Target, acylphosphatase: MKHLNITVKGRVQGVSYRAATKAVADQLGVKGFIRNEPGGDVFIEAEGDKLSLEMFLEWCHEGPEHANVNLVESHEGELKNYRNFEIVKKSL

Starting nanobody, numbered sequentially along the chain: QLQLVESGGGLVQAGGSMRLSCAASGSVDFPTTGWHRQAPGKQRELVAAILYRKTGYDDSVKGRFTISRDNTKNTVYLQMNSLKVEDTAVYYCARLPFSGNFEAYWGQGTQVTVSS

Predicted starting complex, target first:
Amino acid sequence: MKHLNITVKGRVQGVSYRAATKAVADQLGVKGFIRNEPGGDVFIEAEGDKLSLEMFLEWCHEGPEHANVNLVESHEGELKNYRNFEIVKKSL
Amino acid sequence: QLQLVESGGGLVQAGGSMRLSCAASGSVDFPTTGWHRQAPGKQRELVAAILYRKTGYDDSVKGRFTISRDNTKNTVYLQMNSLKVEDTAVYYCARLPFSGNFEAYWGQGTQVTVSS
Repeated sequence: MKHLNITVKGRVQGVSYRAATKAVADQLGVKGFIRNEPGGDVFIEAEGDKLSLEMFLEWCHEGPEHANVNLVESHEGELKNYRNFEIVKKSL
Repeated sequence: QLQLVESGGGLVQAGGSMRLSCAASGSVDFPTTGWHRQAPGKQRELVAAILYRKTGYDDSVKGRFTISRDNTKNTVYLQMNSLKVEDTAVYYCARLPFSGNFEAYWGQGTQVTVSS
């Protein structure tokens, strides 16, 4: 069980990226959250086993049909033991 | 409404082989497919997956299981070789279409029993 902090850069807002990513996370058993960032990036915290996170990162690079992913950056963080995967829709 | 039909399970002796199938109704493409298993009293676990051009396997099945896809039949297979008693579980396929509301579809589950 590991924790990844992931930043996704490109045309990734307004293209259903968060909704598609939640569906993939739920299918893979990945827990955490996804949110849009000011400036156009998507930020994700993802927790799961080795296989689940490997496949989840591959998804982040691909994205849904209308997204254009330019860069995915990830690094390990401390486990927070999320129990589900949530879309964070509120922004400031 | 899409449906998934799993088949191919049953009883097999340790060291044997079995192939599971997960067929989808209709013509919708499913770029993401995962095979999960759940043994009695245990949590469901992902054992193999296809996502676009990448396949991945849990370490416990790597080298023994192979996931593959036949696009002409809209079917994903799990070839299981060198089966062990510990592989005994209900196996579920999960598939995600990239159209509509991004809702994952799950098969009904197929029992695989490996006897010593």

However plausible, all structures and binding effects here were computed, not measured.

## Round 1: position 96

Binder leucine 96, which rested against target Ala23 and Val24, was changed to tyrosine. Predicted affinity fell below that of the start, which remained the running best. Tyr96 kept only the Ala23 contact, suggesting that this hydrophobic patch suited leucine better than a long, polar-tipped ring.

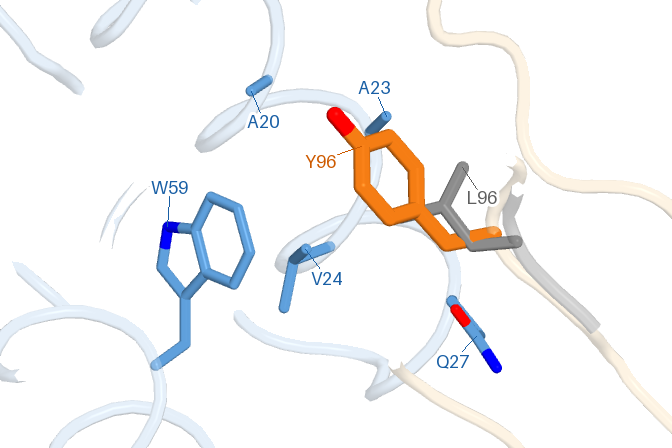
Leucine 96 (gray) to tyrosine (orange), with target Ala23, Val24 and their neighbors in blue. Each close-up shows one of several predicted models, with close polar atoms joined by dashes; the description keeps to bonds found in a majority of the models.

## Round 2: positions 57 and 102

The substitutions were tyrosine 57 to tryptophan and phenylalanine 102 to leucine. Tyr57 had grazed target Leu51, while Phe102 lay on target Ser16 and Ala20. Against the running best, the variant ranked lower for predicted binding. Trp57 stayed peripheral and Leu102 lost Ser16, so the missing ring was the likelier cause.

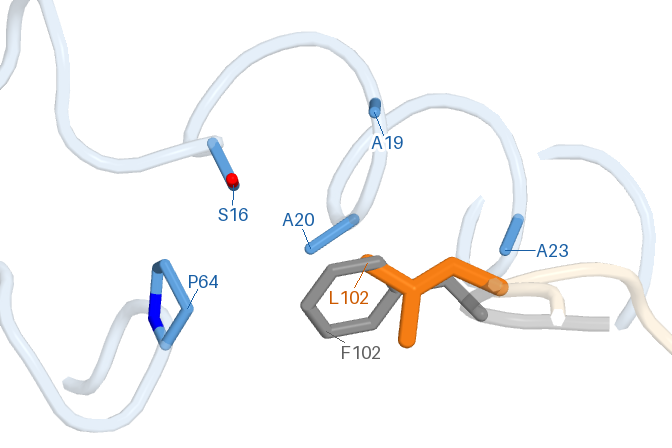
Phenylalanine 102 to leucine, near target Ser16 and Ala20.

## Round 3: position 32

Threonine 32 to leucine replaced a residue that only brushed target Gln27. In the model, this made the binder far stickier, and it became the running best. Leu32 nestled against target Val24, Gln27 and Leu28. Burying this largely nonpolar helix surface apparently outweighed binder Tyr52 losing contact with target Trp59 and Gly63.

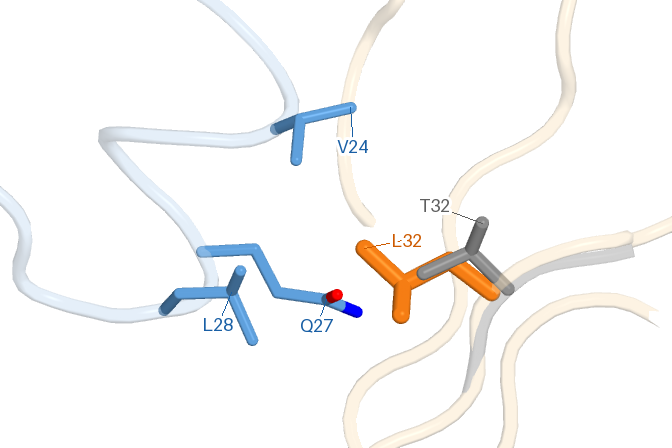
Threonine 32 to leucine, beside target Val24, Gln27 and Leu28.

## Round 4: positions 32, 54 and 98

This round combined leucine 32 to threonine, lysine 54 to histidine and phenylalanine 98 to isoleucine. Leu32 had covered its new patch, Lys54 target Met55 and Glu58, and Phe98 target Val24 and Trp59. With these changes, the complex was expected to form less readily. All three positions lost their packing, and reversing round 3 probably contributed to the decline.

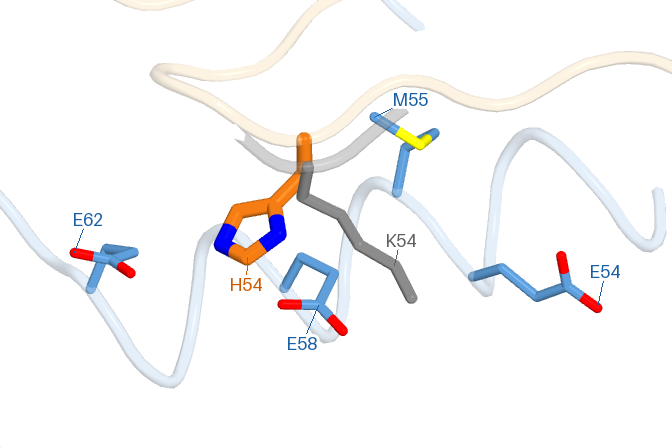
Lysine 54 to histidine, near target Met55, Glu58 and Glu62.

## Round 5: positions 55 and 98

Threonine 55 to isoleucine accompanied phenylalanine 98 to leucine. The threonine had skimmed target Glu54 and Met55, and the phenylalanine met target Val24 and Trp59. The binder ended up with better predicted binding, and both substitutions were kept. Ile55 remained marginal, Leu98 held Trp59, and binder Lys54 regained a salt bridge to target Glu54. That bridge may have helped, but neither substitution could be credited alone.

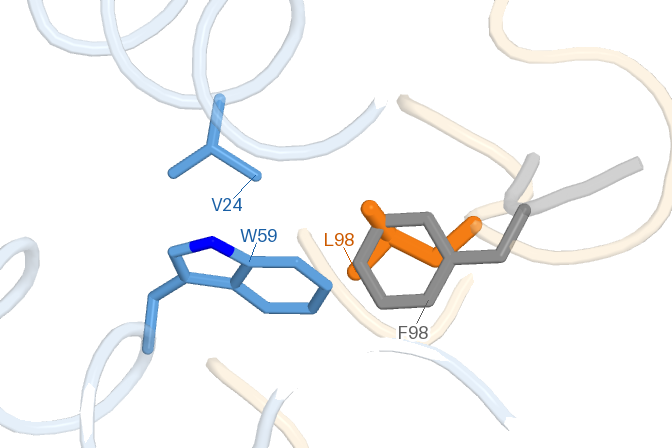
Phenylalanine 98 to leucine, with target Val24 and Trp59.

## Round 6: positions 34 and 56

Glycine 34 to tyrosine and glycine 56 to glutamate replaced residues that scarcely reached the target, the first at Gln27, the second at Leu51 and Met55. This binder was predicted to underperform the running best by far. Tyr34 hydrogen-bonded to Gln27, but binder Leu32 lost its whole patch, and Glu56 met Met55 close to target Glu54. Crowding and charge repulsion were both plausible causes.

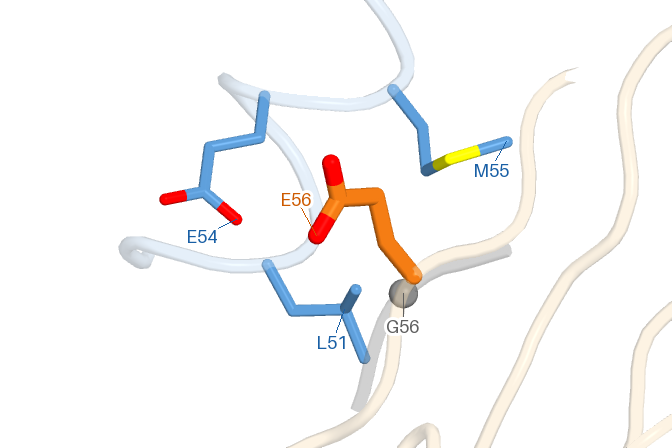
Glycine 56 to glutamate, near target Leu51, Glu54 and Met55.

## Round 7: position 51

Binder leucine 51, lying against target Glu58 and Trp59, became histidine. Computed affinity diminished versus the running best. His51 kept both partners and added target Glu62, so lost contacts were no explanation; burying a more polar side chain may have been costly.

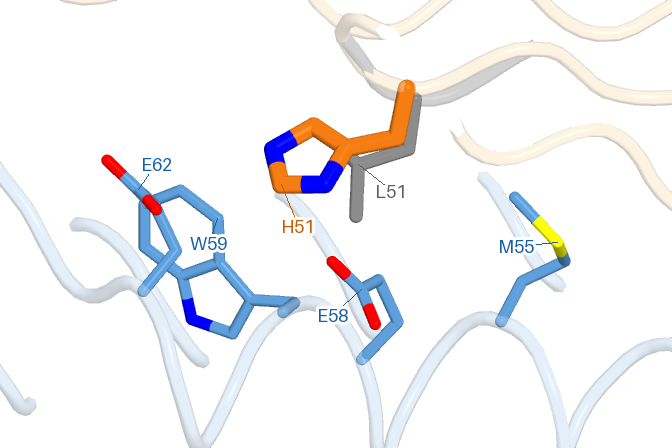
Leucine 51 to histidine, beside target Glu58, Trp59 and Glu62.

## Round 8: position 56

Glycine 56 to histidine was tried alone, where the glycine lightly touched target Leu51 and Met55. The variant ranked below the running best for modelled binding. His56 leaned on Met55, but binder Lys54 lost its salt bridge and binder His36 its hydrogen bond to target Gln27. Although other bonds formed, the added bulk seemed to disturb the fit.

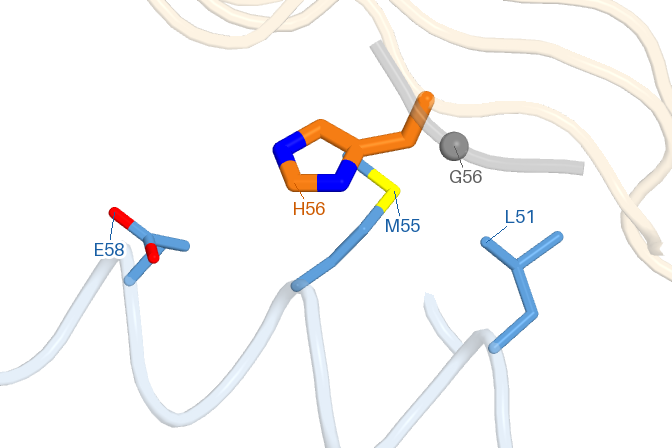
Glycine 56 to histidine, near target Leu51, Met55 and Glu58.

## Round 9: position 94

Alanine 94 to serine added a hydroxyl to a residue touching target Gln27. It left the modelled binder about as sticky as before and was not kept. Ser94 hydrogen-bonded to Gln27 while binder His36 lost its bond to that residue's backbone, perhaps an even trade.

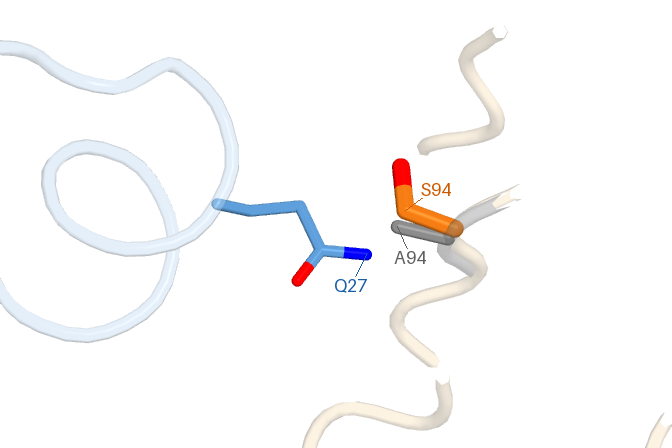
Alanine 94 to serine, with target Gln27.

## Round 10: positions 50 and 95

Isoleucine 50 to valine and arginine 95 to glutamine altered residues on the fringes of target Met55 and Gln27, respectively. The complex was predicted to form about as readily, and the running best stood. Both contacts stayed faint, consistent with neither side chain contributing much.

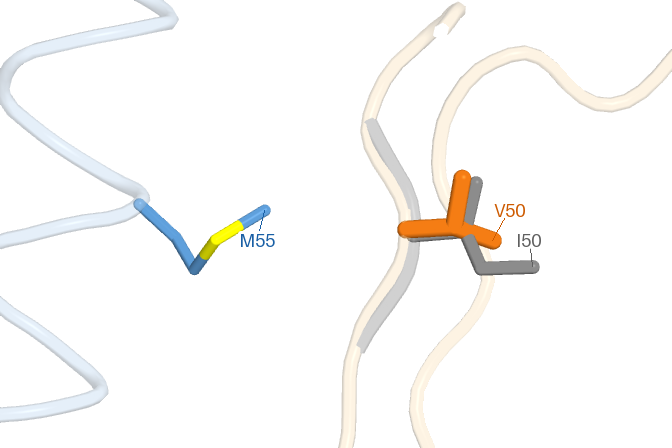
Isoleucine 50 to valine, near target Met55.

## Round 11: positions 33, 58 and 104

The substitutions were threonine 33 to serine, aspartate 58 to methionine and alanine 104 to glycine. Thr33 had brushed target Gln27, Asp58 sat near target Asp49, and Ala104 had no stable partner. Predicted binding ended up better, and all three were carried forward.

Ser33 made no lasting contact, Met58 grazed target Leu51, and Gly104 grazed Gln27. Binder His36, Leu46 and Asp59 gained packing on target Leu28, Ser52 and Lys50, respectively, while binder Leu32 and Ala94 eased off Gln27. Relief of repulsion between the aspartates was a reasonable explanation, though never isolated.

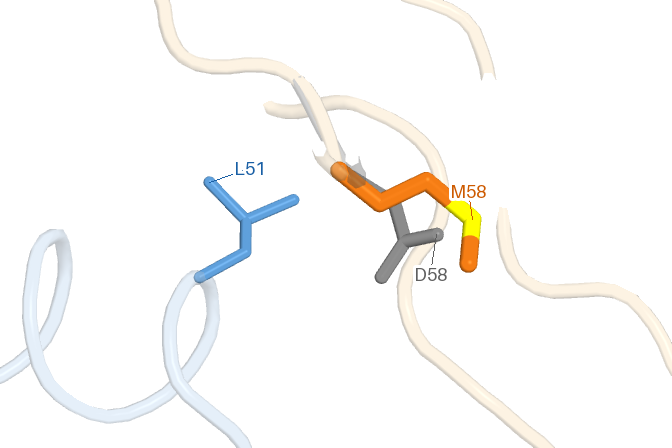
Aspartate 58 to methionine, beside target Leu51.

## Round 12: positions 56 and 102

Glycine 56 to proline came with phenylalanine 102 to methionine. The glycine had bordered target Leu51 and Met55, and the ring spanned target Ser16, Ala19 and Ala20. In the prediction, this binder fell far behind the running best. Pro56 pressed on both neighbors, while Met102 held only Ala20. Crowding at one site and thinner coverage at the other could each have hurt.

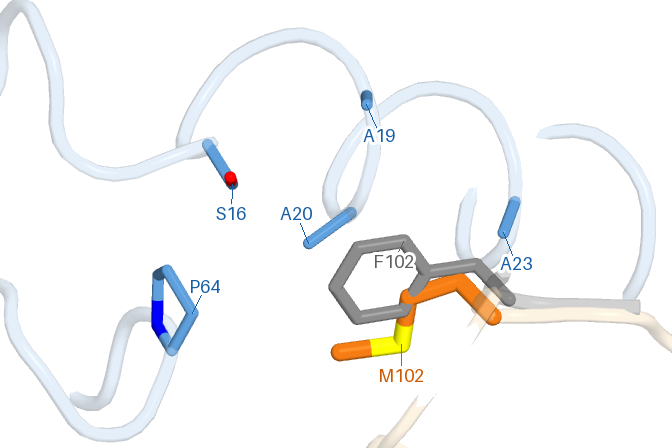
Phenylalanine 102 to methionine, with target Ser16, Ala19 and Ala20.

## Round 13: positions 32 and 56

Leucine 32 to lysine was paired with glycine 56 to isoleucine. The leucine had covered target Val24 and Leu28, and the glycine skirted target Leu51 and Met55. Predicted affinity dropped sharply. No reliable bound arrangement emerged, so a charge on a hydrophobic patch and excess bulk remained only suspected causes.

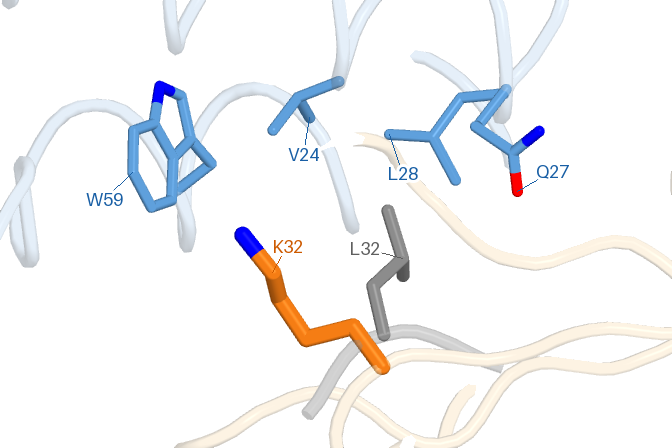
Leucine 32 to lysine, overlaid on the earlier design's pose near target Val24 and Leu28.

## Round 14: positions 50 and 57

Isoleucine 50 to leucine and tyrosine 57 to isoleucine changed residues in slight contact with target Met55 and Leu51, respectively. The variant ranked about level for computed binding and was not adopted. Both contacts remained slight, suggesting tolerant positions.

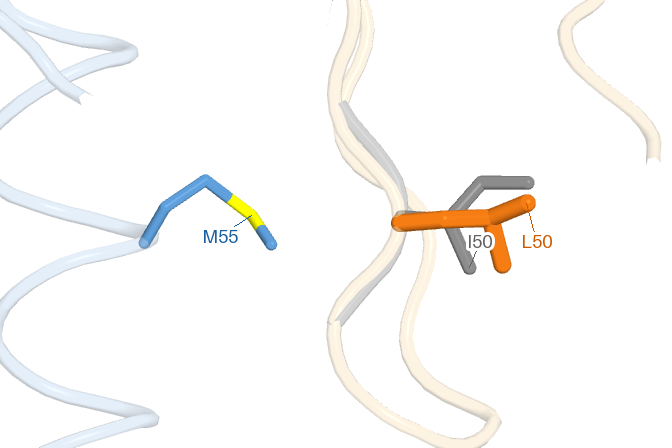
Isoleucine 50 to leucine, beside target Met55.

## Round 15: positions 94, 95 and 98

This round joined alanine 94 to leucine, arginine 95 to asparagine and leucine 98 to isoleucine. Ala94 had grazed target Gln27, Arg95 bonded to it through the backbone, and Leu98 rested on target Trp59. Together they made the modelled binder less sticky. Leu94 packed against Gln27, but backbone bonds from binder residues 95 and 105 disappeared. Ile98 lost Trp59, as in round 4, perhaps because branching near the backbone fitted poorly.

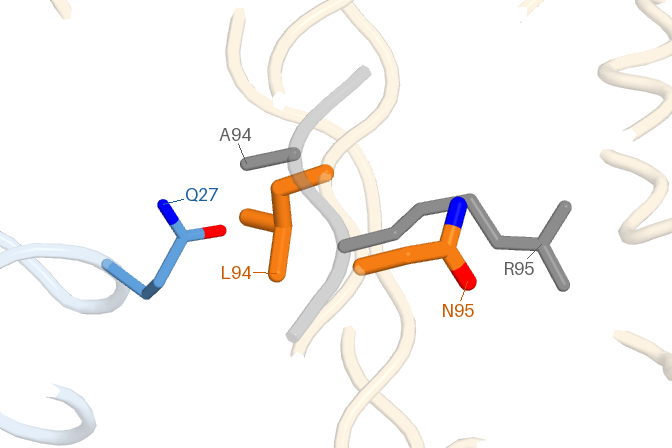
Alanine 94 to leucine and arginine 95 to asparagine, with target Gln27.

## Round 16: positions 32 and 56

Leucine 32 to glutamine and glycine 56 to tyrosine revisited the residues on target Val24 and Leu28 and beside target Leu51 and Met55. The complex was expected to form far less readily. The binder could not be placed confidently, so contacts offered no explanation, though added polarity and bulk echoed round 13.

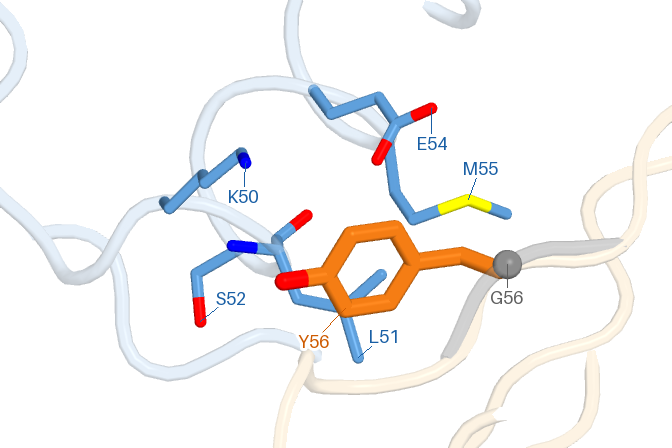
Glycine 56 to tyrosine, overlaid on the earlier design's pose near target Leu51 and Met55.

## Round 17: positions 49 and 102

Alanine 49 to arginine accompanied phenylalanine 102 to glutamate. The alanine had touched target Met55, and the ring target Ser16, Ala19 and Ala20. Predicted binding ended up far worse. Arg49 reached target Leu28 and formed a salt bridge with target Glu58, but binder Leu32 lost Leu28, and Glu102 left the ring's patch. The ion pair probably could not repay the lost nonpolar packing.

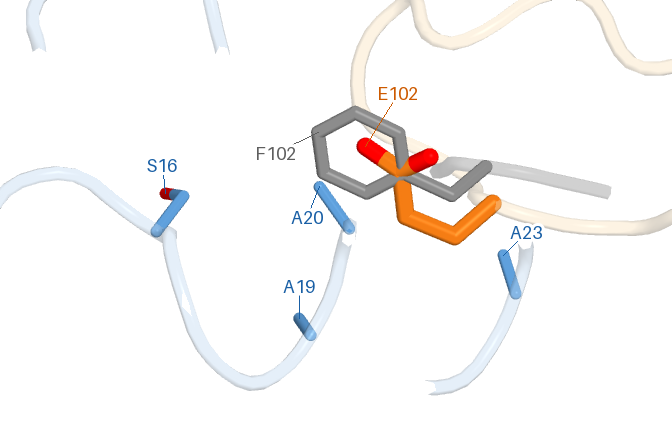
Phenylalanine 102 to glutamate, near target Ser16, Ala19, Ala20 and Ala23.

## Round 18: positions 52, 58 and 95

The substitutions were tyrosine 52 to asparagine, methionine 58 to alanine and arginine 95 to serine. The old residues had, respectively, leaned on target Glu62, grazed target Leu51 and bonded to target Gln27. This binder roughly matched the running best in the prediction and was not kept. Asn52 hydrogen-bonded to Glu62, and Ser95 preserved the backbone bond. Ala58 still grazed Leu51, hinting that losing aspartate had mattered more than gaining methionine.

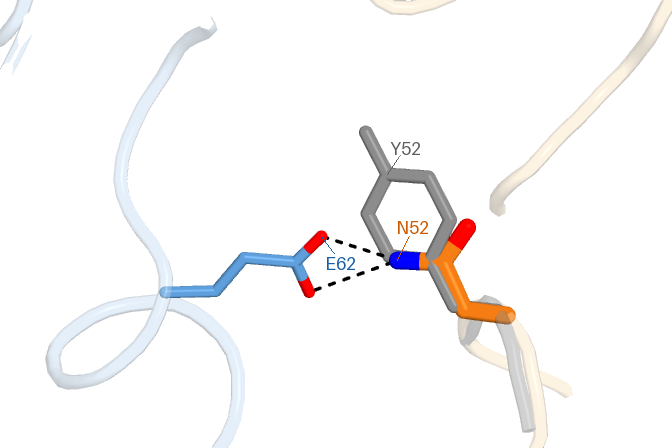
Tyrosine 52 to asparagine, with target Glu62.

## Round 19: positions 56 and 57

Glycine 56 to isoleucine and tyrosine 57 to isoleucine replaced residues brushing target Leu51 and, for the glycine, Met55. Computed affinity fell steeply versus the running best. Ile56 packed on both, but binder Leu46 lost target Leu51 and Ser52, and binder His36 lost target Leu28. Since Ile57 had been tolerated in round 14, bulk at 56 was the likelier cause.

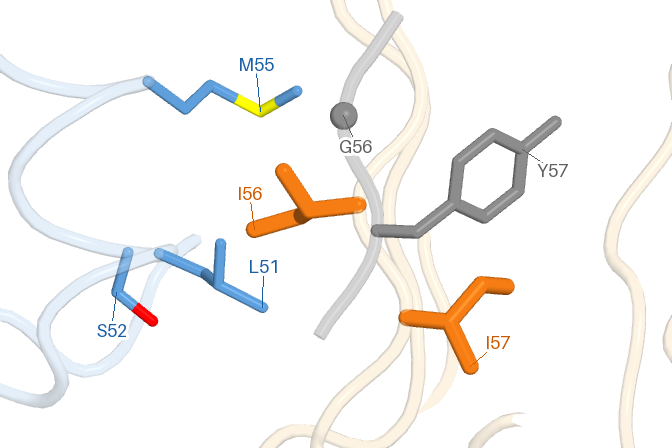
Glycine 56 and tyrosine 57, each to isoleucine, near target Leu51, Ser52 and Met55.

## The overall best and what the target favored

The round 11 design was the overall best, with predicted binding far above the start. It carried Leu32, Ser33, Ile55, Met58, Leu98 and Gly104.

Final sequence: QLQLVESGGGLVQAGGSMRLSCAASGSVDFPLSGWHRQAPGKQRELVAAILYRKIGYMDSVKGRFTISRDNTKNTVYLQMNSLKVEDTAVYYCARLPLSGNFEGYWGQGTQVTVSS

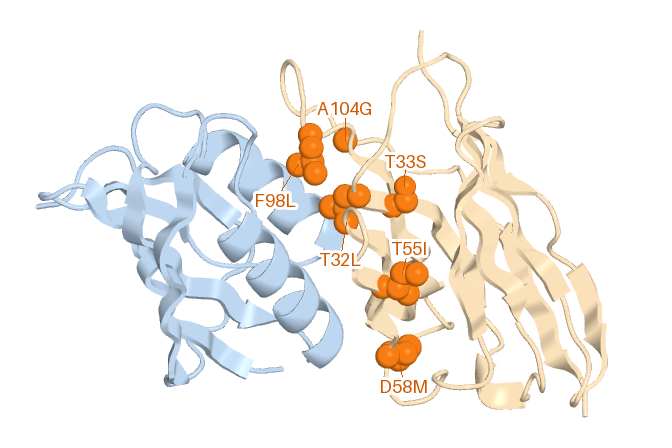
The final complex, with the target pale blue, the binder pale orange and side chains differing from the start as orange spheres.

The predictions favored nonpolar side chains fitted to the target's helices. The clearest cases were binder Leu32 on target Val24 and Leu28, binder Leu96 on target Ala23 and Val24, and binder Leu51 on target Glu58 and Trp59. Combined substitutions also supported leucine at 98, phenylalanine at 102 and an uncharged residue at 58. Around this core, binder Lys54 and Asp59 formed salt bridges with target Glu54 and Lys50, while binder His36 and the backbone at 95 and 105 hydrogen-bonded to target Gln27. Binder positions 50, 52, 57 and 95 appeared more forgiving.

The predictions disfavored every variant that replaced binder Gly56, as well as those with polar residues at 32, isoleucine at 98, acids beside target acids, or large residues at 34 and 49, though most of these came in combination. New contacts generally did not pay in the models when established packing was displaced.